Target, an AsnC family transcriptional regulator from Paracoccus: MRPVFVQFRCAPGKTYEVADAIYDREVVSELYSTSGDYDLIAKIYIPEEEDVGRFLAERLFDIEGINRTLTTMTFKAY

Starting antibody Fv, numbered sequentially along its heavy (H:) and light (L:) chains: VH: QVQLVESGPEMRKPGESLKISCKTSGYDEDYYHVAWVRQLPGKGLQWMGIIHQKLGVKRYHPSVQGHVTMSTDSSLTTAYLQWSSLKASDTGIYYCARPNPEIFPDGAFASWGQGTLVTVSS VL: DIQLTQSPDSLAVSLGERATINCKSSQSLKGKFLGKNRLAWYQHKSGQPPKLLFFWADTRASGVSDRFSGSGSGTDFTLTIDNLQAEDVALYYCQHNKKGIPNFGQGTKLEIK

Co-folded model of the target and the binder:
């Protein structure tokens, strides 16, 4: 299991609805609202053998109201 | 105003292929989702899956995964539902539907096609 | 894997009377952050596509008569049709939108007594 961070830019006024949808997919360990260009950041543990892009697309990226995503891969925890 | 126009009725035998279409009008950059909902004889409505036409992201109901394929055309105006090998149990009415993101992020379906009757019999 | 169970499966109601259709979910449909119940109601008349009546359990869709009302929270939801008219004869479905795989209830057939 490796952590991946995904930031979401939501449709205007839809951050709570999108957060509910993301949370209900039961794939996030932590979910926060953020300032700046993105509205939400999620910490997601993905099995080492999985393709990260496919894992996220199949589980999250069909959610309506997500306008943009940024996925940050991780390599080492300190 | 969004309109969804589906292809006409189809008659096929088991084992044949079929591709039905749903053409959208009233294009909107932010609303590319098309869902497929069927009604089998004597059954209620069943959600089959959803496709994001621009990103190509798909989600299938487990009961139809591997049996059907959703796709879109290169102009992003037509969604397709396709079988490589039909079963008699596929007989039913197939609707395309579009969620309204102003209502829900993962959407109640405010706009519907007229339905495509698919008949599969020997 | 949220299941929706409607009751009754069918009912007959006299013109001008009240029809009541219930929908029960196997899990709460209330959103954690927005607090909205993620349930919709549809009317499905023969030969027509389904028509959205309510979303968020109790929010009326555009073009839906005020004779219709939606209510409920959590796991128990109700569609009420007051002053029943002949044009209200249809199948009625609840649908949830939680967990990314929406399900419909089995449907309720409404007829004029």
């Amino acid at each position: 299991m490796r952590p991946v961070f995904v930031q979401f830019r939501c449709a205007p006024g839809k951050t709570y609805e999108v957060a509910d949808a993301i949370y209900d997919r039961e794939v996030v360990s932590e979910l926060y609202s953020t300032s700046g260009d993105y509205d939400l950041i999620a910490k997601i543990y993905i099995p080492e053998e999985e393709d990260v892009g496919r894992f996220l697309a199949e589980r999250l990226f069909d959610i309506e109201g997500i306008n943009r995503t940024l996925t940050t891969m991780t390599f080492k925890a300190y | 105003q969004v309109q969804l126009v589906e292809s006409g009725p189809e008659m096929r035998k088991p084992g044949e292929s079929l591709k039905i279409s749903c053409k959208t009008s009233g294009y909107d950059e932010d609303y590319y989702h098309v869902a497929w909902v069927r009604q089998l004889p004597g059954k209620g409505l069943q959600w089959m899956g959803i496709i994001h036409q621009k990103l190509g992201v798909k989600r299938y109901h487990p009961s139809v995964q591997g049996h059907v394929t959703m796709s879109t055309d290169s102009s992003l105006t037509t969604a397709y539902l396709q079988w490589s090998s039909l079963k008699a149990s596929d007989t039913g009415i197939y609707y395309c539907a579009r969620p309204n993101p102003e209502i829900f992020p993962d959407g109640a379906f405010a706009s519907w096609g007229q339905g495509t009757l698919v008949t599969v019999s020997s | 894997d949220i299941q929706l169970t409607q009751s009754p499966d069918s009912l007959a109601v006299s013109l001008g009377e009240r029809a009541t259709i219930n929908c029960k979910s196997s899990q709460s449909l209330k959103g954690k952050f927005l607090g909205k119940n993620r349930l919709a109601w549809y009317q499905h008349k023969s030969g027509q596509p389904p028509k959205l009546l309510f979303f968020w359990a109790d929010t009326r869709a555009s073009g839906v008569s005020d004779r219709f009302s939606g209510s409920g929270s959590g796991t128990d939801f109700t569609l009420t049709i007051d002053n029943l008219q002949a044009e209200d004869v249809a199948l009625y479905y609840c649908q949830h939108n939680k967990k990314g795989i929406p399900n419909f209830g089995q449907g309720t057939k409404l007829e004029i007594k």

All structures here are modelled, and every reported effect on binding comes from a computed interface score, not an experiment.

## Round 1: L:Phe33

Problem: What does L:Phe33Glu do in CDR-L1?

Solution: It scores far below the starting design, which remains the current lead. The ring lay against target Tyr16, Ala19, Asp20, Tyr23 and Leu31, and its backbone hydrogen-bonded to Asp20. The variant cannot be placed reliably. A carboxylate probably suits neither this largely hydrophobic patch nor the acid beside it.

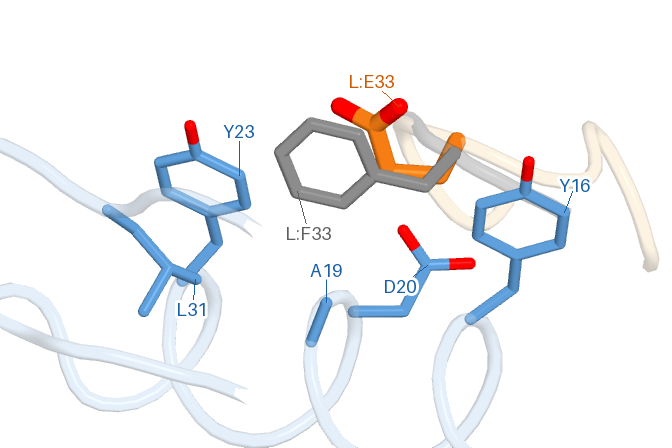
L:Phe33Glu beside target Tyr16, Asp20 and Tyr23, with the old side chain gray, the new one orange and the target's residues blue. Each close-up shows one of several predicted models, with close polar atoms joined by dashes; the text follows the consensus of the predictions, so the two can differ.

## Round 2: H:His33

Problem: How does H:His33Asp fare in CDR-H1?

Solution: The variant scores far below the current lead. Histidine hydrogen-bonded to the backbone of target Asp62 and rested against Glu64. With aspartate the binding geometry is uncertain, plausibly because this acidic loop repels another negative charge.

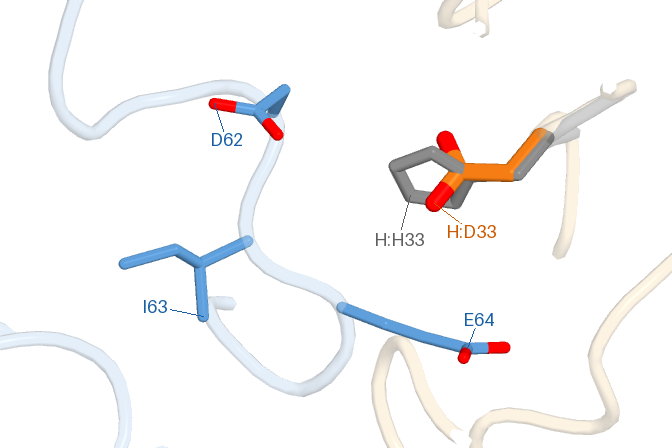
H:His33Asp, laid onto the earlier design's pose, with target Asp62, Ile63 and Glu64.

## Round 3: L:Leu34

Problem: What follows from L:Leu34Val in CDR-L1?

Solution: It scores about level with the current lead and is not kept. Like leucine, valine touches target Tyr16 and Glu17 and bonds to Asp20 through its backbone. It also rests against Asp20, but a smaller hydrocarbon offers that acid no new polar partner.

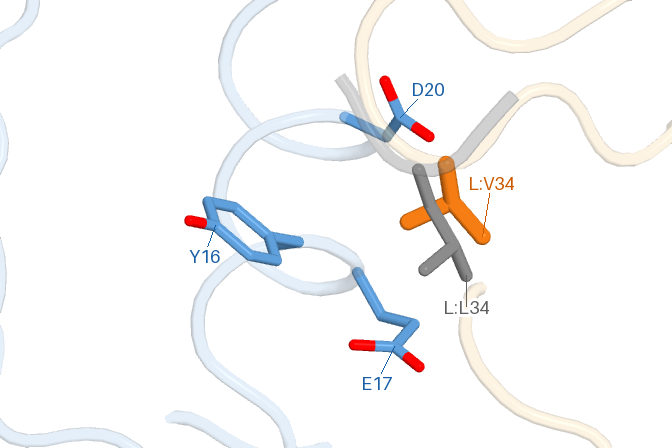
L:Leu34Val with target Tyr16, Glu17 and Asp20.

## Round 4: H:Tyr31

Problem: Does H:Tyr31Asp, in CDR-H1, change the prediction?

Solution: The score hardly moves, and the current lead stands. Tyrosine only grazed target Glu64, and aspartate makes no lasting contact. This position seems peripheral enough to tolerate an acid.

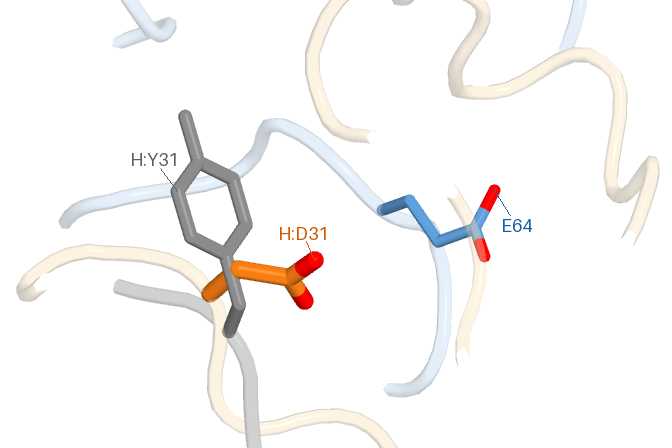
H:Tyr31Asp near target Glu64.

## Round 5: H:Arg59

Problem: What is the effect of H:Arg59Asn in CDR-H2?

Solution: It scores below the current lead. Although close to the like charge of target Arg25, the arginine formed a salt bridge with Asp62 and hydrogen bonds to the target backbone at Glu58 and Arg59. The variant yields no dependable model, but short, neutral asparagine presumably cannot replace those links.

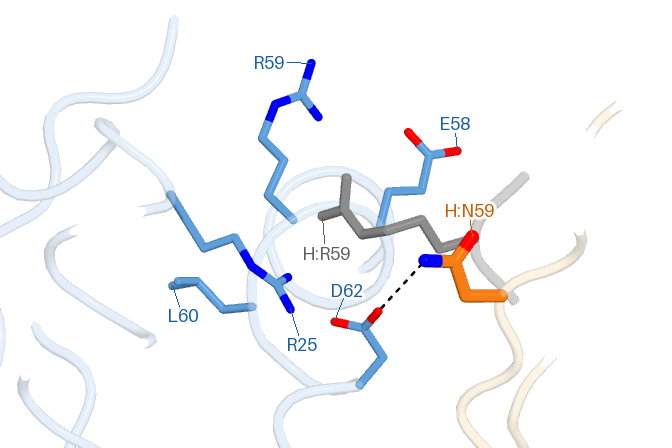
H:Arg59Asn with target Arg25, Glu58, Arg59 and Asp62.

## Round 6: H:Pro101

Problem: How does CDR-H3 take H:Pro101Val?

Solution: The variant roughly ties with the current lead and is set aside. Proline brushed target Lys14 and Glu64, while valine brushes only Lys14. Neither appears to contribute much.

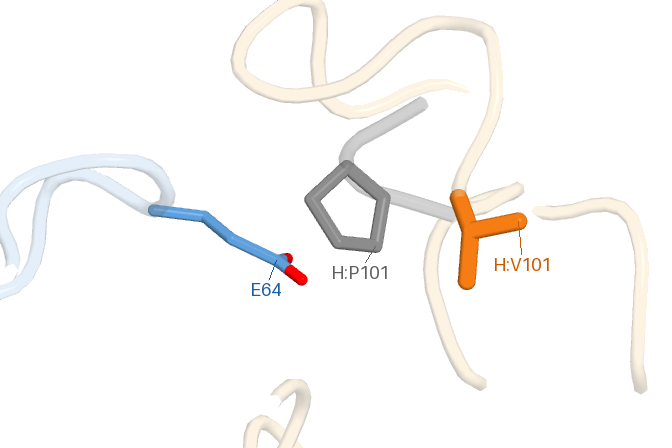
H:Pro101Val near target Glu64.

## Round 7: L:Leu34

Problem: What happens with L:Leu34Tyr in CDR-L1?

Solution: The score is essentially unchanged, so leucine stays. Tyrosine retains the contacts with target Tyr16 and Glu17 and the backbone bond to Asp20. Its larger ring fits, but its hydroxyl finds no target partner.

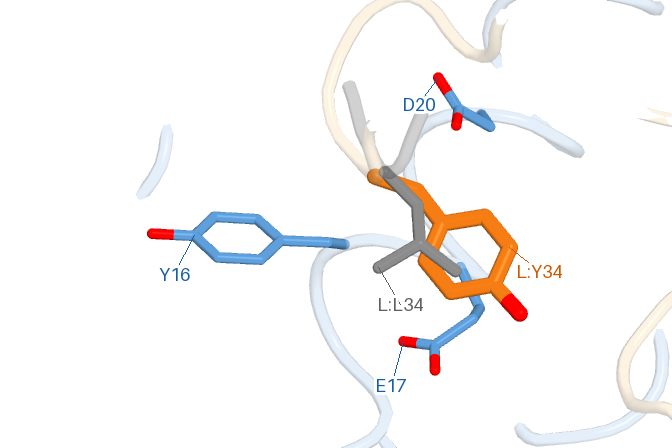
L:Leu34Tyr with target Tyr16, Glu17 and Asp20.

## Round 8: L:Leu34

Problem: What happens with L:Leu34Ser at the same position?

Solution: It scores far above the current lead and replaces it. Serine keeps leucine's contacts and adds a side-chain hydrogen bond to target Asp20, while nearby L:Lys36 gains a salt bridge with Glu17. Since valine and tyrosine made little difference, the likely advantage is a hydroxyl held close to the backbone, where it can meet Asp20.

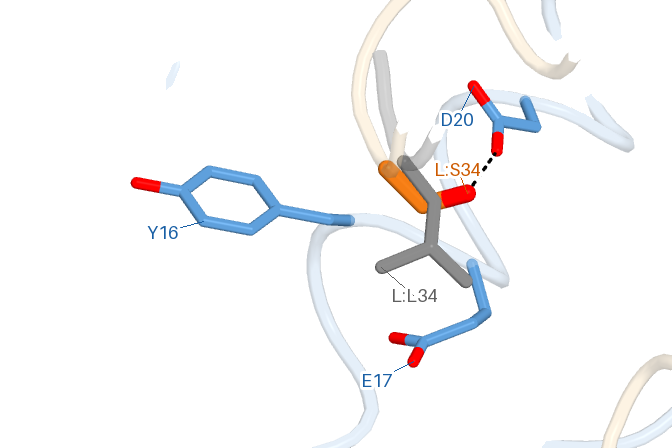
L:Leu34Ser with target Tyr16, Glu17 and Asp20.

## Round 9: L:Arg38

Problem: How does L:Arg38Tyr fare in CDR-L1?

Solution: This edit scores above the current lead and is carried forward. Arginine, bridged to target Asp24 in the starting design, had only faint contact with Asp20, Ala21 and Asp24 after round 8. Tyrosine lies against Asp20 and hydrogen-bonds to it. A well-placed neutral donor seems more useful than a loosely engaged charge, though heavy-chain contacts also shift.

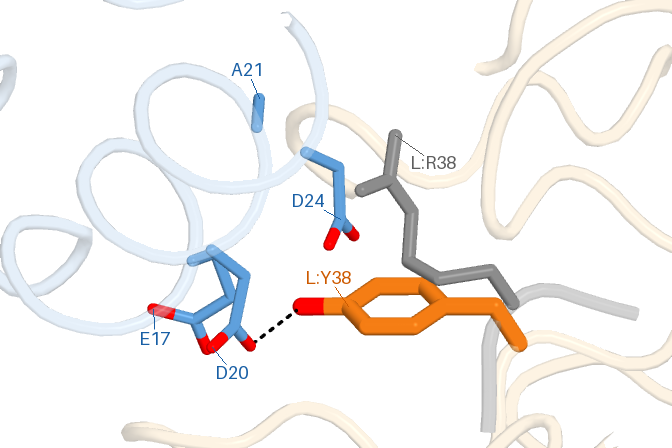
L:Arg38Tyr with target Asp20, Ala21 and Asp24.

## Round 10: H:Pro105

Problem: What does H:Pro105Val do in CDR-H3?

Solution: It scores on a par with the current lead and is not adopted. Proline sat against target Glu17 and Ala21, whereas valine merely skims Glu64, and H:Arg59 loses its salt bridge with Asp62. The contacts do not explain why these losses cost so little.

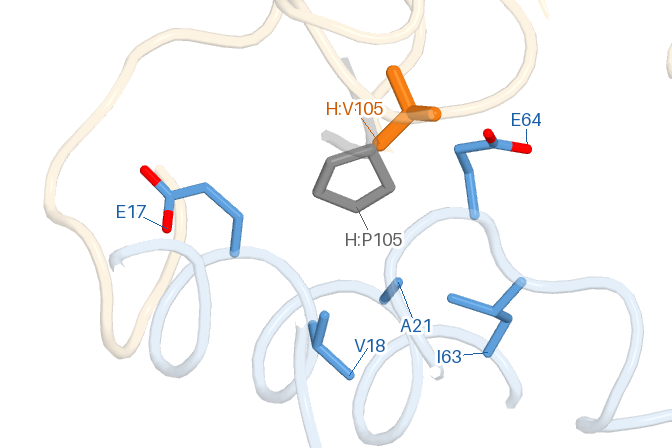
H:Pro105Val with target Glu17, Ala21 and Glu64.

## Round 11: H:Ile50, H:Pro105 and H:Asp106

Problem: What comes of combining H:Ile50Val in CDR-H2 with H:Pro105Val and H:Asp106Ser in CDR-H3?

Solution: The combination scores above the current lead, and all three edits are kept. H:Val105 gives up proline's contact with target Ala21, but meets Lys14, Glu17 and Glu64 and bonds to Glu64 through its backbone. H:Val50 and H:Ser106 lightly touch Asp62 and Glu64, respectively, where their predecessors had no steady contact.

Replacing proline frees a backbone NH, and removing an aspartate may let the loop settle nearer Glu64. Valine at H:105 alone gave no gain, however, and the others were not tried separately, so the credit belongs to the set.

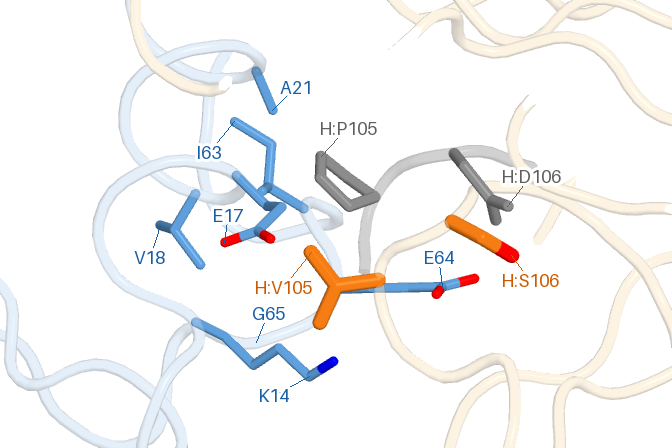
H:Pro105Val and H:Asp106Ser with target Lys14, Glu17, Ala21 and Glu64.

## Round 12: L:Lys32

Problem: Does L:Lys32Arg matter in CDR-L1?

Solution: The two designs score about alike, and lysine stays. Arginine preserves the backbone bond to target Asp20 and the packing against Tyr23. It loses lysine's hydrogen bond to Tyr23, which appears dispensable.

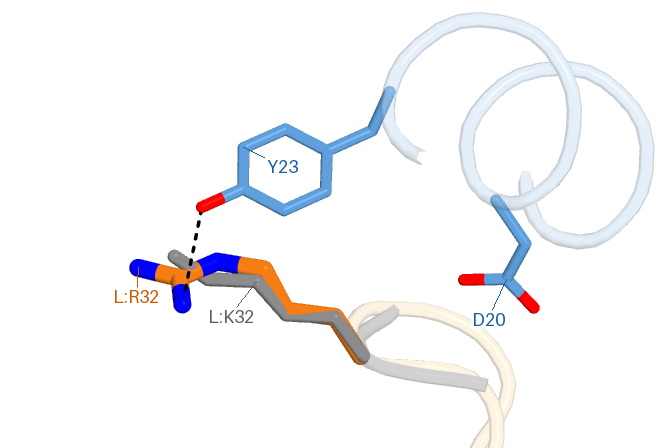
L:Lys32Arg with target Asp20 and Tyr23.

## Round 13: H:Pro99

Problem: What is the effect of H:Pro99Arg in CDR-H3?

Solution: The score falls below that of the current lead. Arginine keeps proline's contact with target Glu64 and adds a salt bridge, but the backbone bond from H:Val105 to Glu64 disappears. The long, flexible side chain may disturb the loop's fit by more than the charge pair repays.

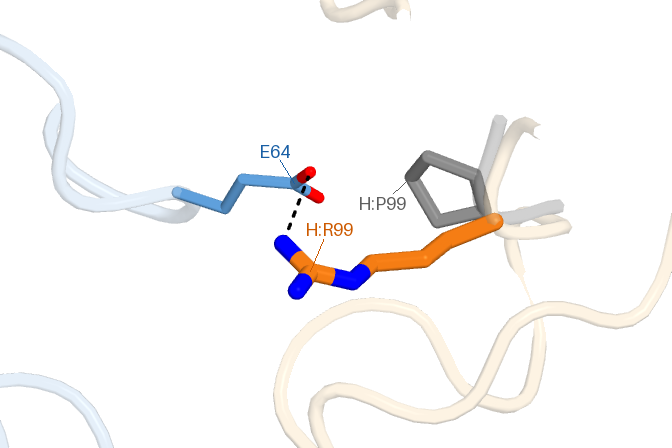
H:Pro99Arg with target Glu64.

## Round 14: L:Gly100

Problem: How does CDR-L3 take L:Gly100Thr?

Solution: It scores below the current lead. Threonine presses against target Arg25, which glycine scarcely reached. Meanwhile H:Val57 loses Ala57, Phe61 and Asp62 on the target, as H:His52 and H:Leu55 pick up contacts there. The added bulk may push CDR-H2 into a poorer arrangement.

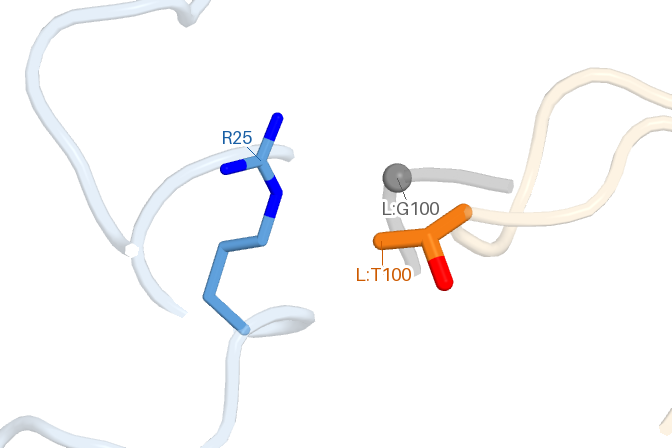
L:Gly100Thr with target Arg25.

## Round 15: L:Lys32

Problem: What follows from L:Lys32His in CDR-L1?

Solution: It scores level with the current lead, which is retained. Like arginine, histidine keeps the backbone bond to target Asp20 and lies against Tyr23 without lysine's hydrogen bond. A full positive charge seems unnecessary here.

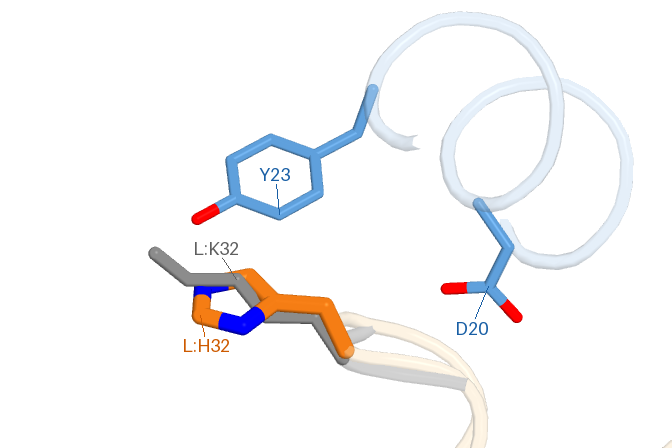
L:Lys32His with target Asp20 and Tyr23.

## Round 16: H:Phe104

Problem: What does H:Phe104His do in CDR-H3?

Solution: The score barely shifts, so phenylalanine remains. Its ring covered target Ala11, Glu64 and Gly65, while the smaller, more polar histidine reaches only Glu64. The outer contacts apparently add little.

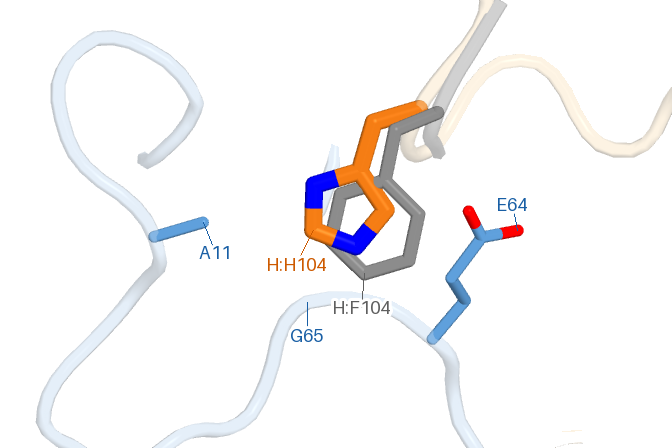
H:Phe104His with target Ala11, Glu64 and Gly65.

## Round 17: L:Lys98

Problem: How does L:Lys98Tyr fare in CDR-L3?

Solution: The variant scores below the current lead. Tyrosine still touches target Asp24 but cannot form lysine's salt bridge. The neighbouring bridge from L:Lys99 to Glu26 also goes, as do H:Arg59's links to Arg25 and Glu58. Positive charge probably helps anchor this acidic edge.

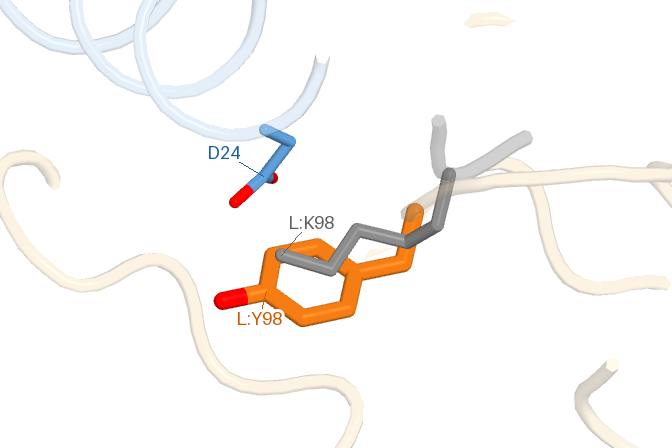
L:Lys98Tyr with target Asp24.

## Round 18: H:Val105, L:Lys32 and L:Ser34

Problem: What comes of combining H:Val105Tyr in CDR-H3 with L:Lys32Trp and L:Ser34Tyr in CDR-L1?

Solution: Together they score far below the current lead, and none is kept. H:Tyr105 extends to target Gly65 but loses valine's backbone bond to Glu64. L:Trp32 trades lysine's hydrogen bond to Tyr23 for one to Asp24. L:Tyr34 bonds to Glu17 but lacks serine's side-chain bond to Asp20.

Rounds 7 and 8 make the loss of serine a plausible contributor, and the large rings may crowd the interface, but no single edit can be blamed.

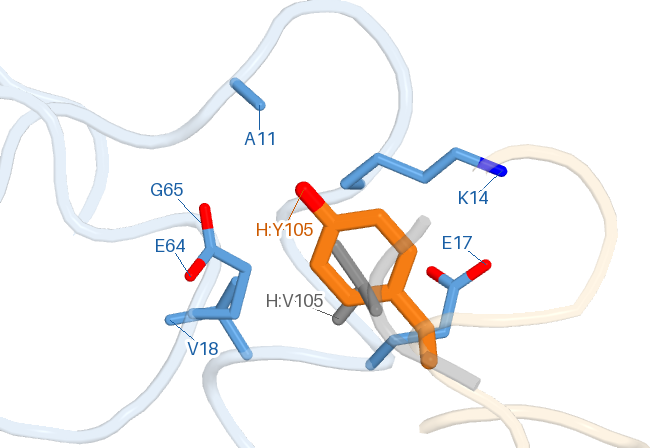
H:Val105Tyr with target Lys14, Glu17, Glu64 and Gly65.

## What the target wants

The best design is the one from round 11, which scores far above the start and has a confidently predicted interface. It carries L:Leu34Ser, L:Arg38Tyr, H:Ile50Val, H:Pro105Val and H:Asp106Ser.

Its sequence: VH: QVQLVESGPEMRKPGESLKISCKTSGYDEDYYHVAWVRQLPGKGLQWMGVIHQKLGVKRYHPSVQGHVTMSTDSSLTTAYLQWSSLKASDTGIYYCARPNPEIFVSGAFASWGQGTLVTVSS VL: DIQLTQSPDSLAVSLGERATINCKSSQSLKGKFSGKNYLAWYQHKSGQPPKLLFFWADTRASGVSDRFSGSGSGTDFTLTIDNLQAEDVALYYCQHNKKGIPNFGQGTKLEIK

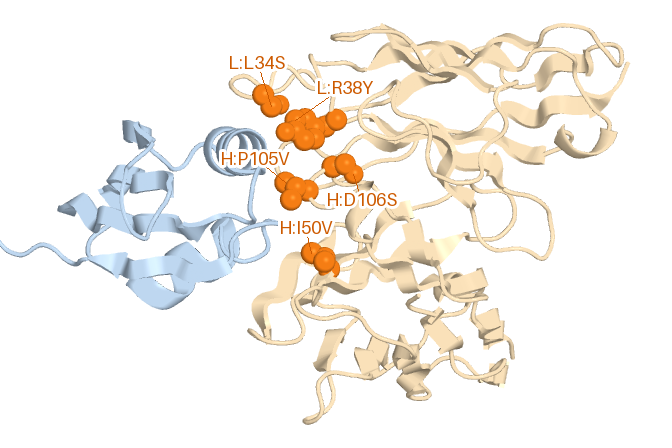
The whole final complex, with the target pale blue, the binder pale orange and side chains that differ from the start as orange spheres.

Along the target helix bearing Asp20, the predictions favor a hydrophobic ring at L:33 against Tyr16, Ala19 and Tyr23, with serine at L:34 and tyrosine at L:38 donating hydrogen bonds to Asp20. Lysines at L:36, L:98 and L:99 pair with target Glu17, Asp24 and Glu26, though only L:98 was tested.

At the target loop bearing Asp62 and Glu64, they favor histidine at H:33 and arginine at H:59 for bonds to the target backbone, and proline at H:99. Valine at H:105 is favored in company with H:Val50 and H:Ser106. Positions H:31, H:101, H:104 and L:32 tolerate the single edits tried.

The predictions argue against acids at L:33 or H:33, shortening H:Arg59 to asparagine, removing the charge at L:98, adding bulk at L:100, and introducing large aromatics at H:105, L:32 and L:34 together. Even on this acidic surface, a new salt bridge can accompany weaker predicted binding when an existing bond is lost, as with arginine at H:99.